# Reading a minibinder interface with CinA

The starting design is a 67-residue minibinder modelled against the damage-inducible protein CinA from Alphaproteobacteria, possibly one domain of it.

Target sequence: MKAEELLLLARAHGFHLATAESCTGGMVGASITKIPGSSDVYLGGFVTYSNKAKETLLSVPSSCLEMHGAVSQQTALAMAAGCSASFDDCLAVSITGVAGPGGGTAAKPVGLVYIATAMGMTHEVKRFLFSGGRDEVRQQACEQALASLGRHILAHL

Starting binder: NLFEKTARKKLETEDVHIEAIGTLDEDGKINFSAELDKKSEDAEELSDEEIIELNKELDEYFKEKLQ

Co-folded model of the target and the binder:
Amino acid sequence: MKAEELLLLARAHGFHLATAESCTGGMVGASITKIPGSSDVYLGGFVTYSNKAKETLLSVPSSCLEMHGAVSQQTALAMAAGCSASFDDCLAVSITGVAGPGGGTAAKPVGLVYIATAMGMTHEVKRFLFSGGRDEVRQQACEQALASLGRHILAHL
Amino acid sequence: NLFEKTARKKLETEDVHIEAIGTLDEDGKINFSAELDKKSEDAEELSDEEIIELNKELDEYFKEKLQ
């Protein structure tokens, strides 16, 4: 789903959007705000590139990061929940993963990305493996984050 | 878009469903994305070795399928 389509869908059904980004570095928010008039549905976002930023800005529990790492289903859900709560339970998307070329581990290889959405008690998390180099992984993660927001809206009409 | 070519591949292991989508863009570049879904809450995720092998398998598949 492209950003224009997402904004039309959110506007039509009264959703407000926020983003919590790590490996995408603000690209999701940038792709949304590139569209004129996006401010009527897009509230803002966080770029929580460090574990400390995830803890401080999104209230991700330190125990979650210690037990599961930054690239995990649990951390993605906590990031999305913290983002949603920061904007009065808006629909939030979170993205955490390994874009490469380094930074992969045995358990968390390059191209592994978790994307979660949350609004109040409703939530979803998906695990993805993306091909390509750093730029391609980041771009595919951005596109999938927009699709995940659209999927959450369509599931909760 | 009429200029973008896509293909799909479904795979599974004992514990994981895999849905992959490959794309060929106008510049001849092939990329894929794979969604990895555990079959149950108690199922094991793919190991690192399995993810590396999956990446190679999908890369080969989509290069053949889309070219």
């Amino acid at each position: 789903m492209k950003a224009e389509e997402l904004l039309l869908l959110a506007r039509a059904h009264g959703f407000h959007l926020a983003t919590a980004e790590s490996c995408t570095g603000g690209m999701v928010g940038a792709s949304i705000t590139k569209i004129p008039g996006s401010s009527d549905v897009y509230l803002g976002g966080f770029v929580t590139y460090s574990n400390k930023a995830k803890e401080t800005l999104l209230s991700v529990p330190s125990s979650c990061l210690e037990m599961h790492g930054a690239v995990s289903q649990q951390t993605a859900l906590a990031m999305a929940a913290g983002c949603s709560a920061s904007f009065d339970d808006c629909l939030a998307v979170s993205i955490t993963g390994v874009a490469g070329p380094g930074g992969g581990t045995a358990a968390k290889p390059v191209g592994l990305v978790y994307i979660a959405t949350a609004m109040g008690m409703t939530h979803e998390v998906k695990r993805f493996l993306f091909s390509g180099g750093r730029d391609e992984v980041r771009q595919q993660a951005c596109e999938q984050a927009l699709a995940s927001l659209g999927r959450h809206i369509l599931a909760h009409l | 878009n009429l200029f973008e070519k896509t293909a799909r591949k479904k795979l599974e292991t004992e514990d994981v469903h895999i849905e992959a989508i490959g794309t060929l863009d106008e510049d001849g570049k092939i990329n894929f994305s794979a969604e990895l879904d555990k079959k149950s809450e108690d199922a094991e995720e793919l190991s690192d070795e399995e993810i590396i092998e999956l990446n190679k398998e999908l890369d080969e598949y989509f290069k053949e399928k889309l070219q």

The binder's third strand pairs with a target strand and the loop after it, through backbone hydrogen bonds from binder Leu36, Ala34 and Phe32 to target Arg127, Leu129 and Ser131, respectively. Binder Lys29, Glu35 and Glu45 form salt bridges with target Glu136, Lys126 and Arg127. Alongside, the binder's helix rests against target Ala107, Pro109 and Leu129.

All structures and effects on binding here are computed, not measured. Each replacement is made in the binder and compared with the parent, the best design so far.

## Design 1

Q: What does Leu36Ile do in the pairing strand?

A: Predicted affinity is essentially unchanged. Isoleucine keeps leucine's backbone hydrogen bonding and packing with target Arg127, although binder Glu45 stops packing there. A similarly sized aliphatic side chain seems to serve equally well. The starting design remains the parent.

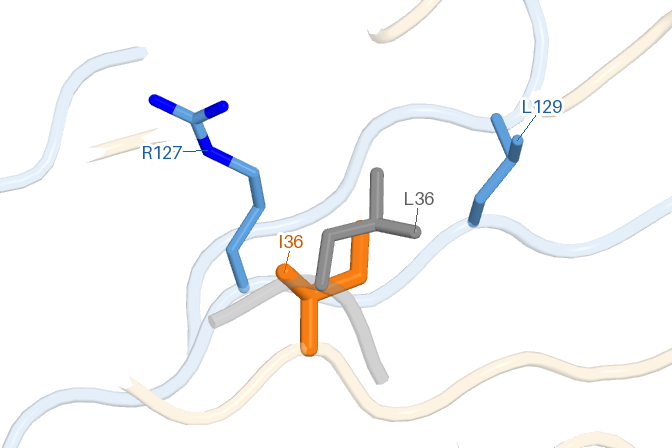
Leu36Ile beside target Arg127 and Leu129, with the old side chain gray, the new one orange and target residues blue. Only one of the repeated predictions is pictured each time, with dashes for its possible hydrogen bonds; only those that persist from model to model count as bonds in the text.

## Design 2

Q: How does Ala34Gly, in the same strand, fare?

A: It ranks worse and is dropped. Alanine's backbone pairs with target Leu129, but the glycine design cannot be placed reliably. Glycine's flexibility may loosen the strand.

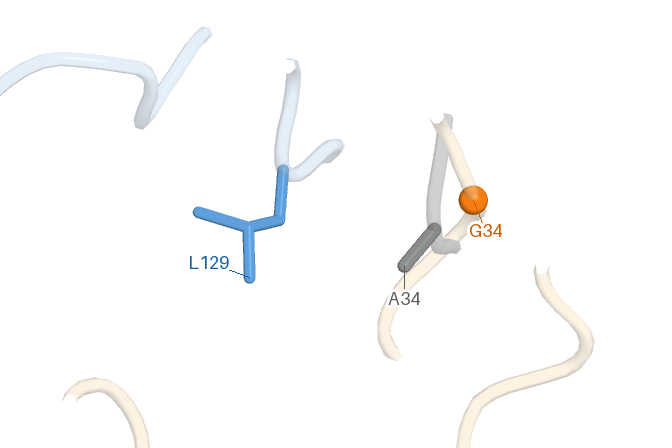
Ala34Gly beside target Leu129.

## Design 3

Q: What follows from the charge reversal Glu35Lys?

A: Predicted affinity falls, so glutamate stays. It packs against target Lys126 and Phe128 and forms a salt bridge with Lys126. The variant's position is uncertain, but facing one lysine with another plausibly turns attraction into repulsion.

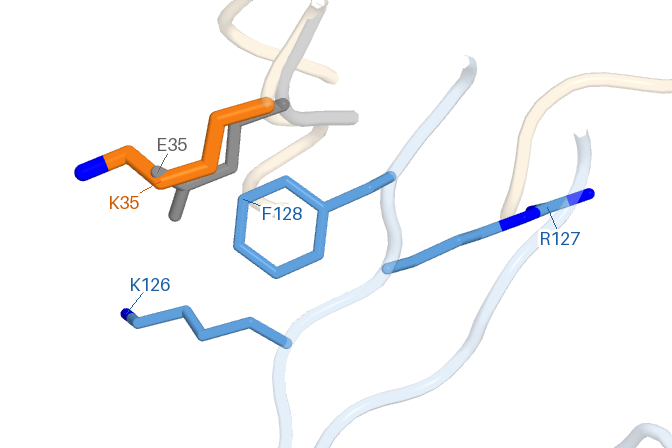
Glu35Lys with target Lys126, Arg127 and Phe128.

## Design 4

Q: How does Leu36Ser compare with the parent?

A: It ranks far worse and is discarded. Leucine lies against target Arg127, whereas the serine design has no dependable binding geometry. A small polar side chain probably cannot supply the same nonpolar packing.

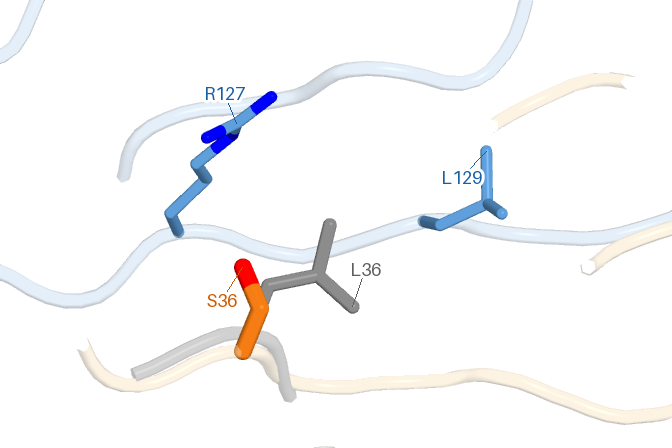
Leu36Ser, overlaid on the parent's pose, with target Arg127 and Leu129.

## Design 5

Q: What happens with an aromatic ring there, in Leu36Tyr?

A: The result is a large predicted loss, and leucine stays. With no trustworthy model of the complex, the cause is an inference: tyrosine may be too bulky for the space leucine fills beside target Arg127.

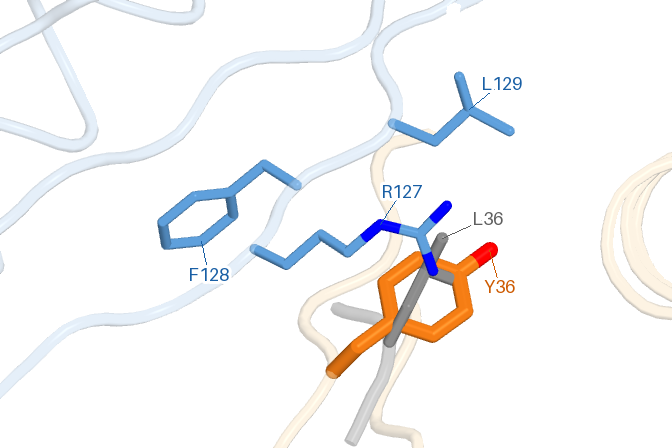
Leu36Tyr with target Arg127, Phe128 and Leu129.

## Design 6

Q: What is the effect of Phe32Leu, earlier in the strand?

A: Predicted affinity falls sharply, so phenylalanine is retained. It packs on target Ser131 and hydrogen-bonds to it through its backbone. Leucine could offer the same backbone, yet its design finds no convincing placement. The ring may help hold this stretch in shape.

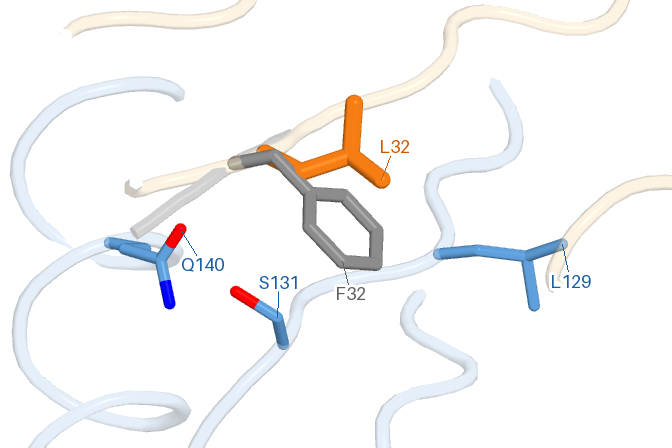
Phe32Leu with target Leu129, Ser131 and Gln140.

## Design 7

Q: How does the strand respond to Leu36Lys?

A: This design ranks far worse and is set aside. Its docking is uncertain, but lysine would put a positive charge where leucine meets target Arg127. Together, the replacements here suggest a need for a medium-sized aliphatic side chain.

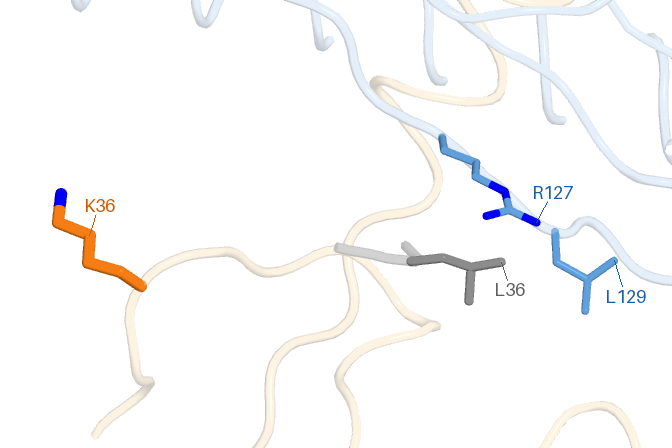
Leu36Lys, overlaid on the parent's pose, with target Arg127 and Leu129.

## Design 8

Q: What does Glu35Trp do to the ranking?

A: The design ranks far worse, so the parent stands. No reliable arrangement emerges. Like lysine, tryptophan cannot form glutamate's salt bridge with target Lys126, and its bulk may also crowd target Phe128.

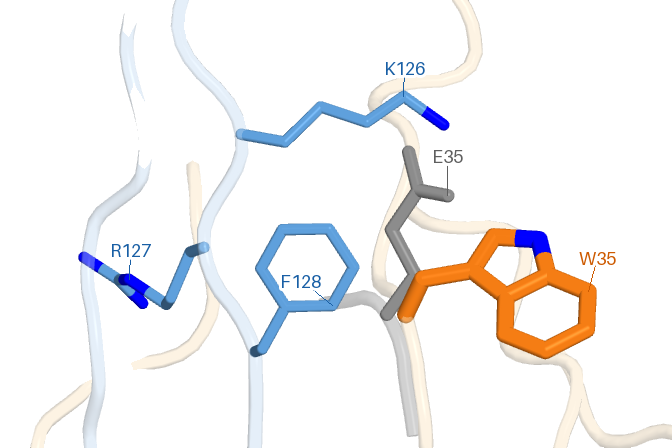
Glu35Trp with target Lys126, Arg127 and Phe128.

## Design 9

Q: What comes of Leu46Ile, in the loop before the helix?

A: The ranking hardly moves, and the replacement is not kept. Both side chains only graze target Arg127, which probably makes the swap unimportant. Binder Glu45 again loses its packing on Arg127 without an evident cost.

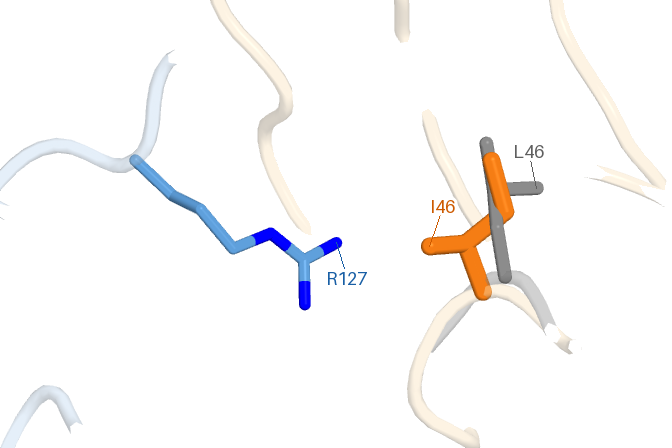
Leu46Ile beside target Arg127.

## Design 10

Q: How does Asp37Tyr, toward the strand's end, perform?

A: It brings a predicted loss and is dropped. Aspartate only brushes target Lys126, and the tyrosine design has no clear pose, so contacts explain little. Losing a negative charge near that lysine, or adding bulk, could be responsible.

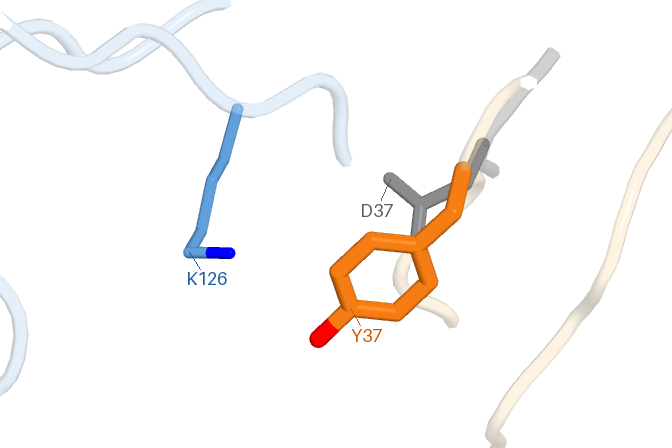
Asp37Tyr beside target Lys126.

## Design 11

Q: What does a larger side chain do in Ala34Leu?

A: Predicted affinity falls, and alanine stays. The variant's geometry is doubtful, so the backbone pairing with target Leu129 cannot be confirmed. Since glycine also ranks worse, alanine may balance a steady backbone against limited room.

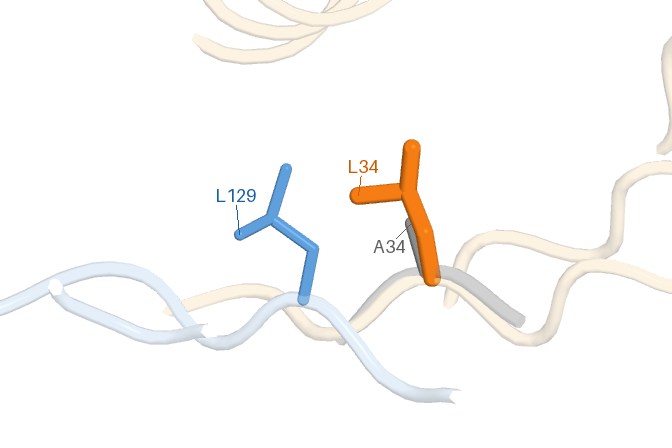
Ala34Leu beside target Leu129.

## Design 12

Q: What does lengthening the acid with Asp37Glu change?

A: Predicted affinity stays about level. Glutamate forms a salt bridge with target Lys126, which aspartate scarcely reaches. Such a bridge may add little if it competes with water and restrains a flexible side chain. The starting design is still the parent.

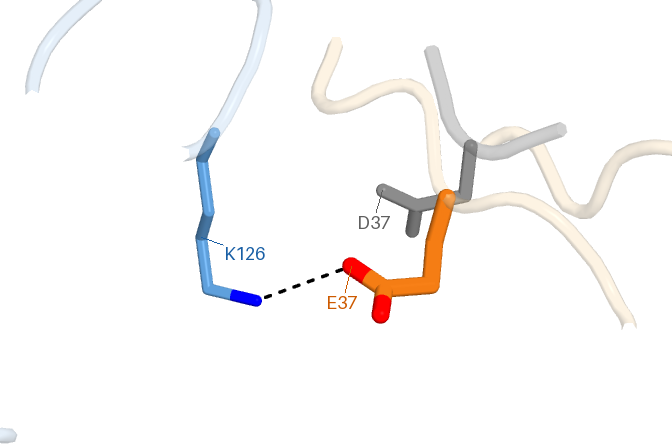
Asp37Glu beside target Lys126.

## Design 13

Q: How does Asn55Arg, in the helix, fare?

A: Predicted affinity rises. Asparagine packs on target Leu129; arginine keeps that contact and adds hydrogen bonds to the backbone of target Val110 and Phe130. Its long side chain, tipped with hydrogen-bond donors, appears well suited to reaching backbone carbonyls. This design becomes the parent.

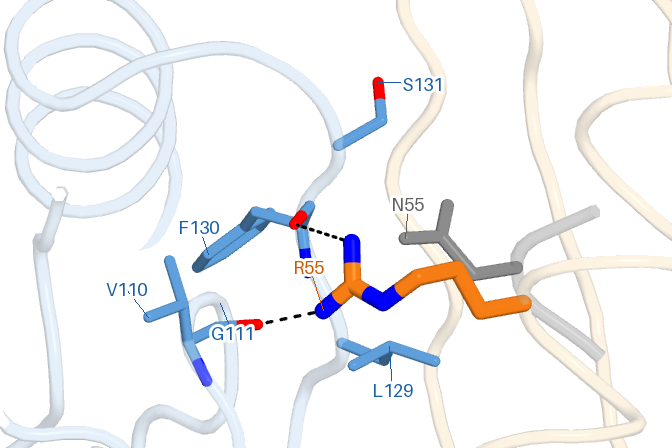
Asn55Arg with target Val110, Gly111, Leu129, Phe130 and Ser131.

## Design 14

Q: What does Phe32Ser do in this new parent?

A: It produces a large predicted loss and is discarded. Phenylalanine here packs on target Leu129 as well as Ser131, while the serine design cannot be positioned with confidence. Neither leucine nor serine substitutes, suggesting that the ring's size or shape matters.

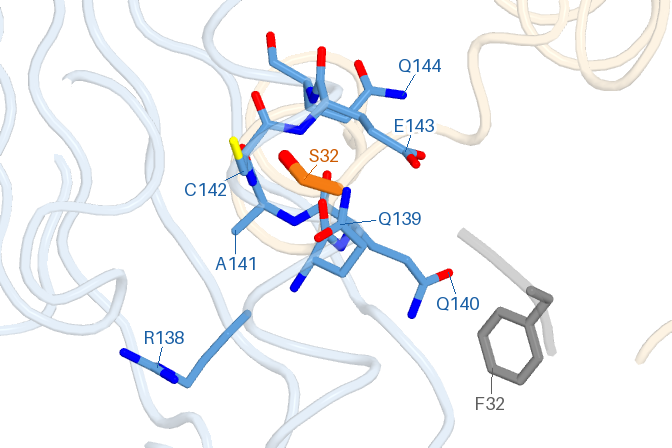
Phe32Ser, overlaid on the parent's pose, with target residues Arg138 through Gln144.

## Design 15

Q: What is the effect of Ser33Met, in the pairing strand?

A: The design ranks far better. Serine packs only on target Phe130, whereas methionine also reaches Phe128 and Gln144. Its flexible, nonpolar side chain probably covers the aromatic surface more fully.

The helix gains packing too: binder Asp48 and Ile52 against target Pro109, and binder Ile51 against target Leu112. Meanwhile, binder Asp48 loses contact with target Ala106, and binder Asp37 loses a salt bridge that it makes with target Lys126 in the parent. The predicted gain may therefore include a resettling of the interface. This design, carrying Ser33Met/Asn55Arg, becomes the parent.

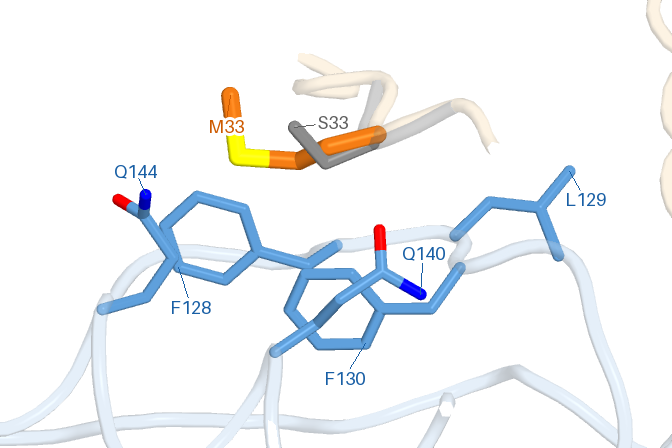
Ser33Met with target Phe128, Leu129, Phe130, Gln140 and Gln144.

## Design 16

Q: What happens when Arg55Ala shortens the helix side chain?

A: Predicted affinity falls steeply, so arginine stays. In this parent it hydrogen-bonds to the backbone of target Val110, Phe130 and Gly132 and packs on Val110, Leu129 and Ser131. Alanine keeps only a glancing contact with Leu129, and binder Asp48 loses its packing on target Pro109. This supports the idea that arginine's reach anchors the helix.

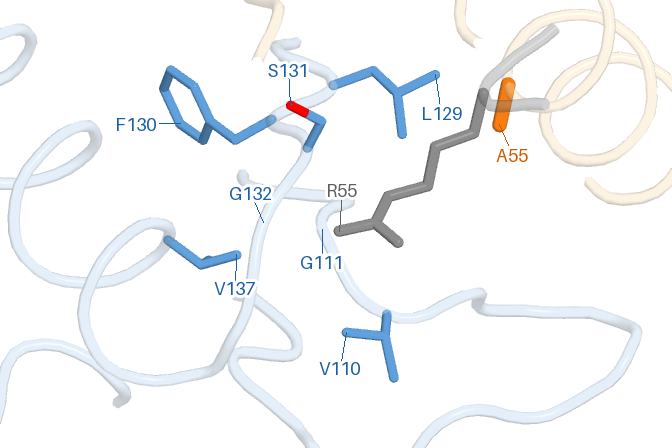
Arg55Ala with target Val110, Gly111, Leu129, Phe130, Ser131, Gly132 and Val137.

## What this target wants

The best design is Ser33Met/Asn55Arg, which ranks far better than the start and has a confidently predicted interface.

Final binder: NLFEKTARKKLETEDVHIEAIGTLDEDGKINFMAELDKKSEDAEELSDEEIIELRKELDEYFKEKLQ

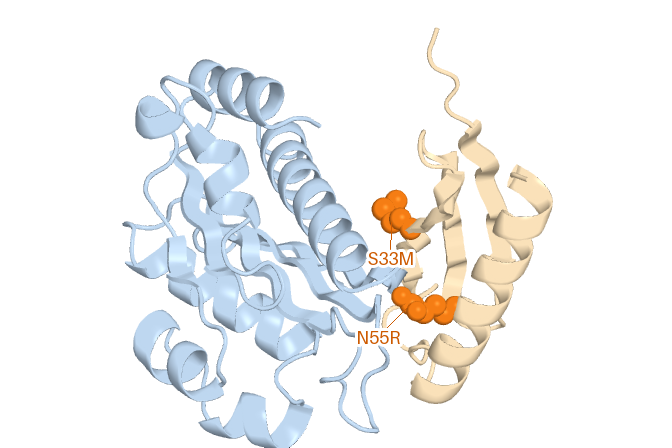
The final complex, with the target pale blue, the binder pale orange and the side chains that differ from the start as orange spheres.

The predictions favor a binder strand paired with target Arg127, Leu129 and Ser131. Along that strand, they favor phenylalanine at 32, methionine at 33 to cover target Phe128 and Phe130, alanine at 34, glutamate at 35 facing target Lys126, and leucine or isoleucine at 36. In the helix, they favor arginine at 55 to reach the target backbone. Binder Ile51, Ile52 and Leu54 add nonpolar packing around target Pro109 and Leu129, though their importance is untested.

Binder position 37 accepts either acid, and 46 accepts leucine or isoleucine. The predictions disfavor removing the ring at 32, shrinking or enlarging 34, putting lysine or tryptophan at 35, putting small polar, aromatic or positive side chains at 36, placing tyrosine at 37, and shortening 55.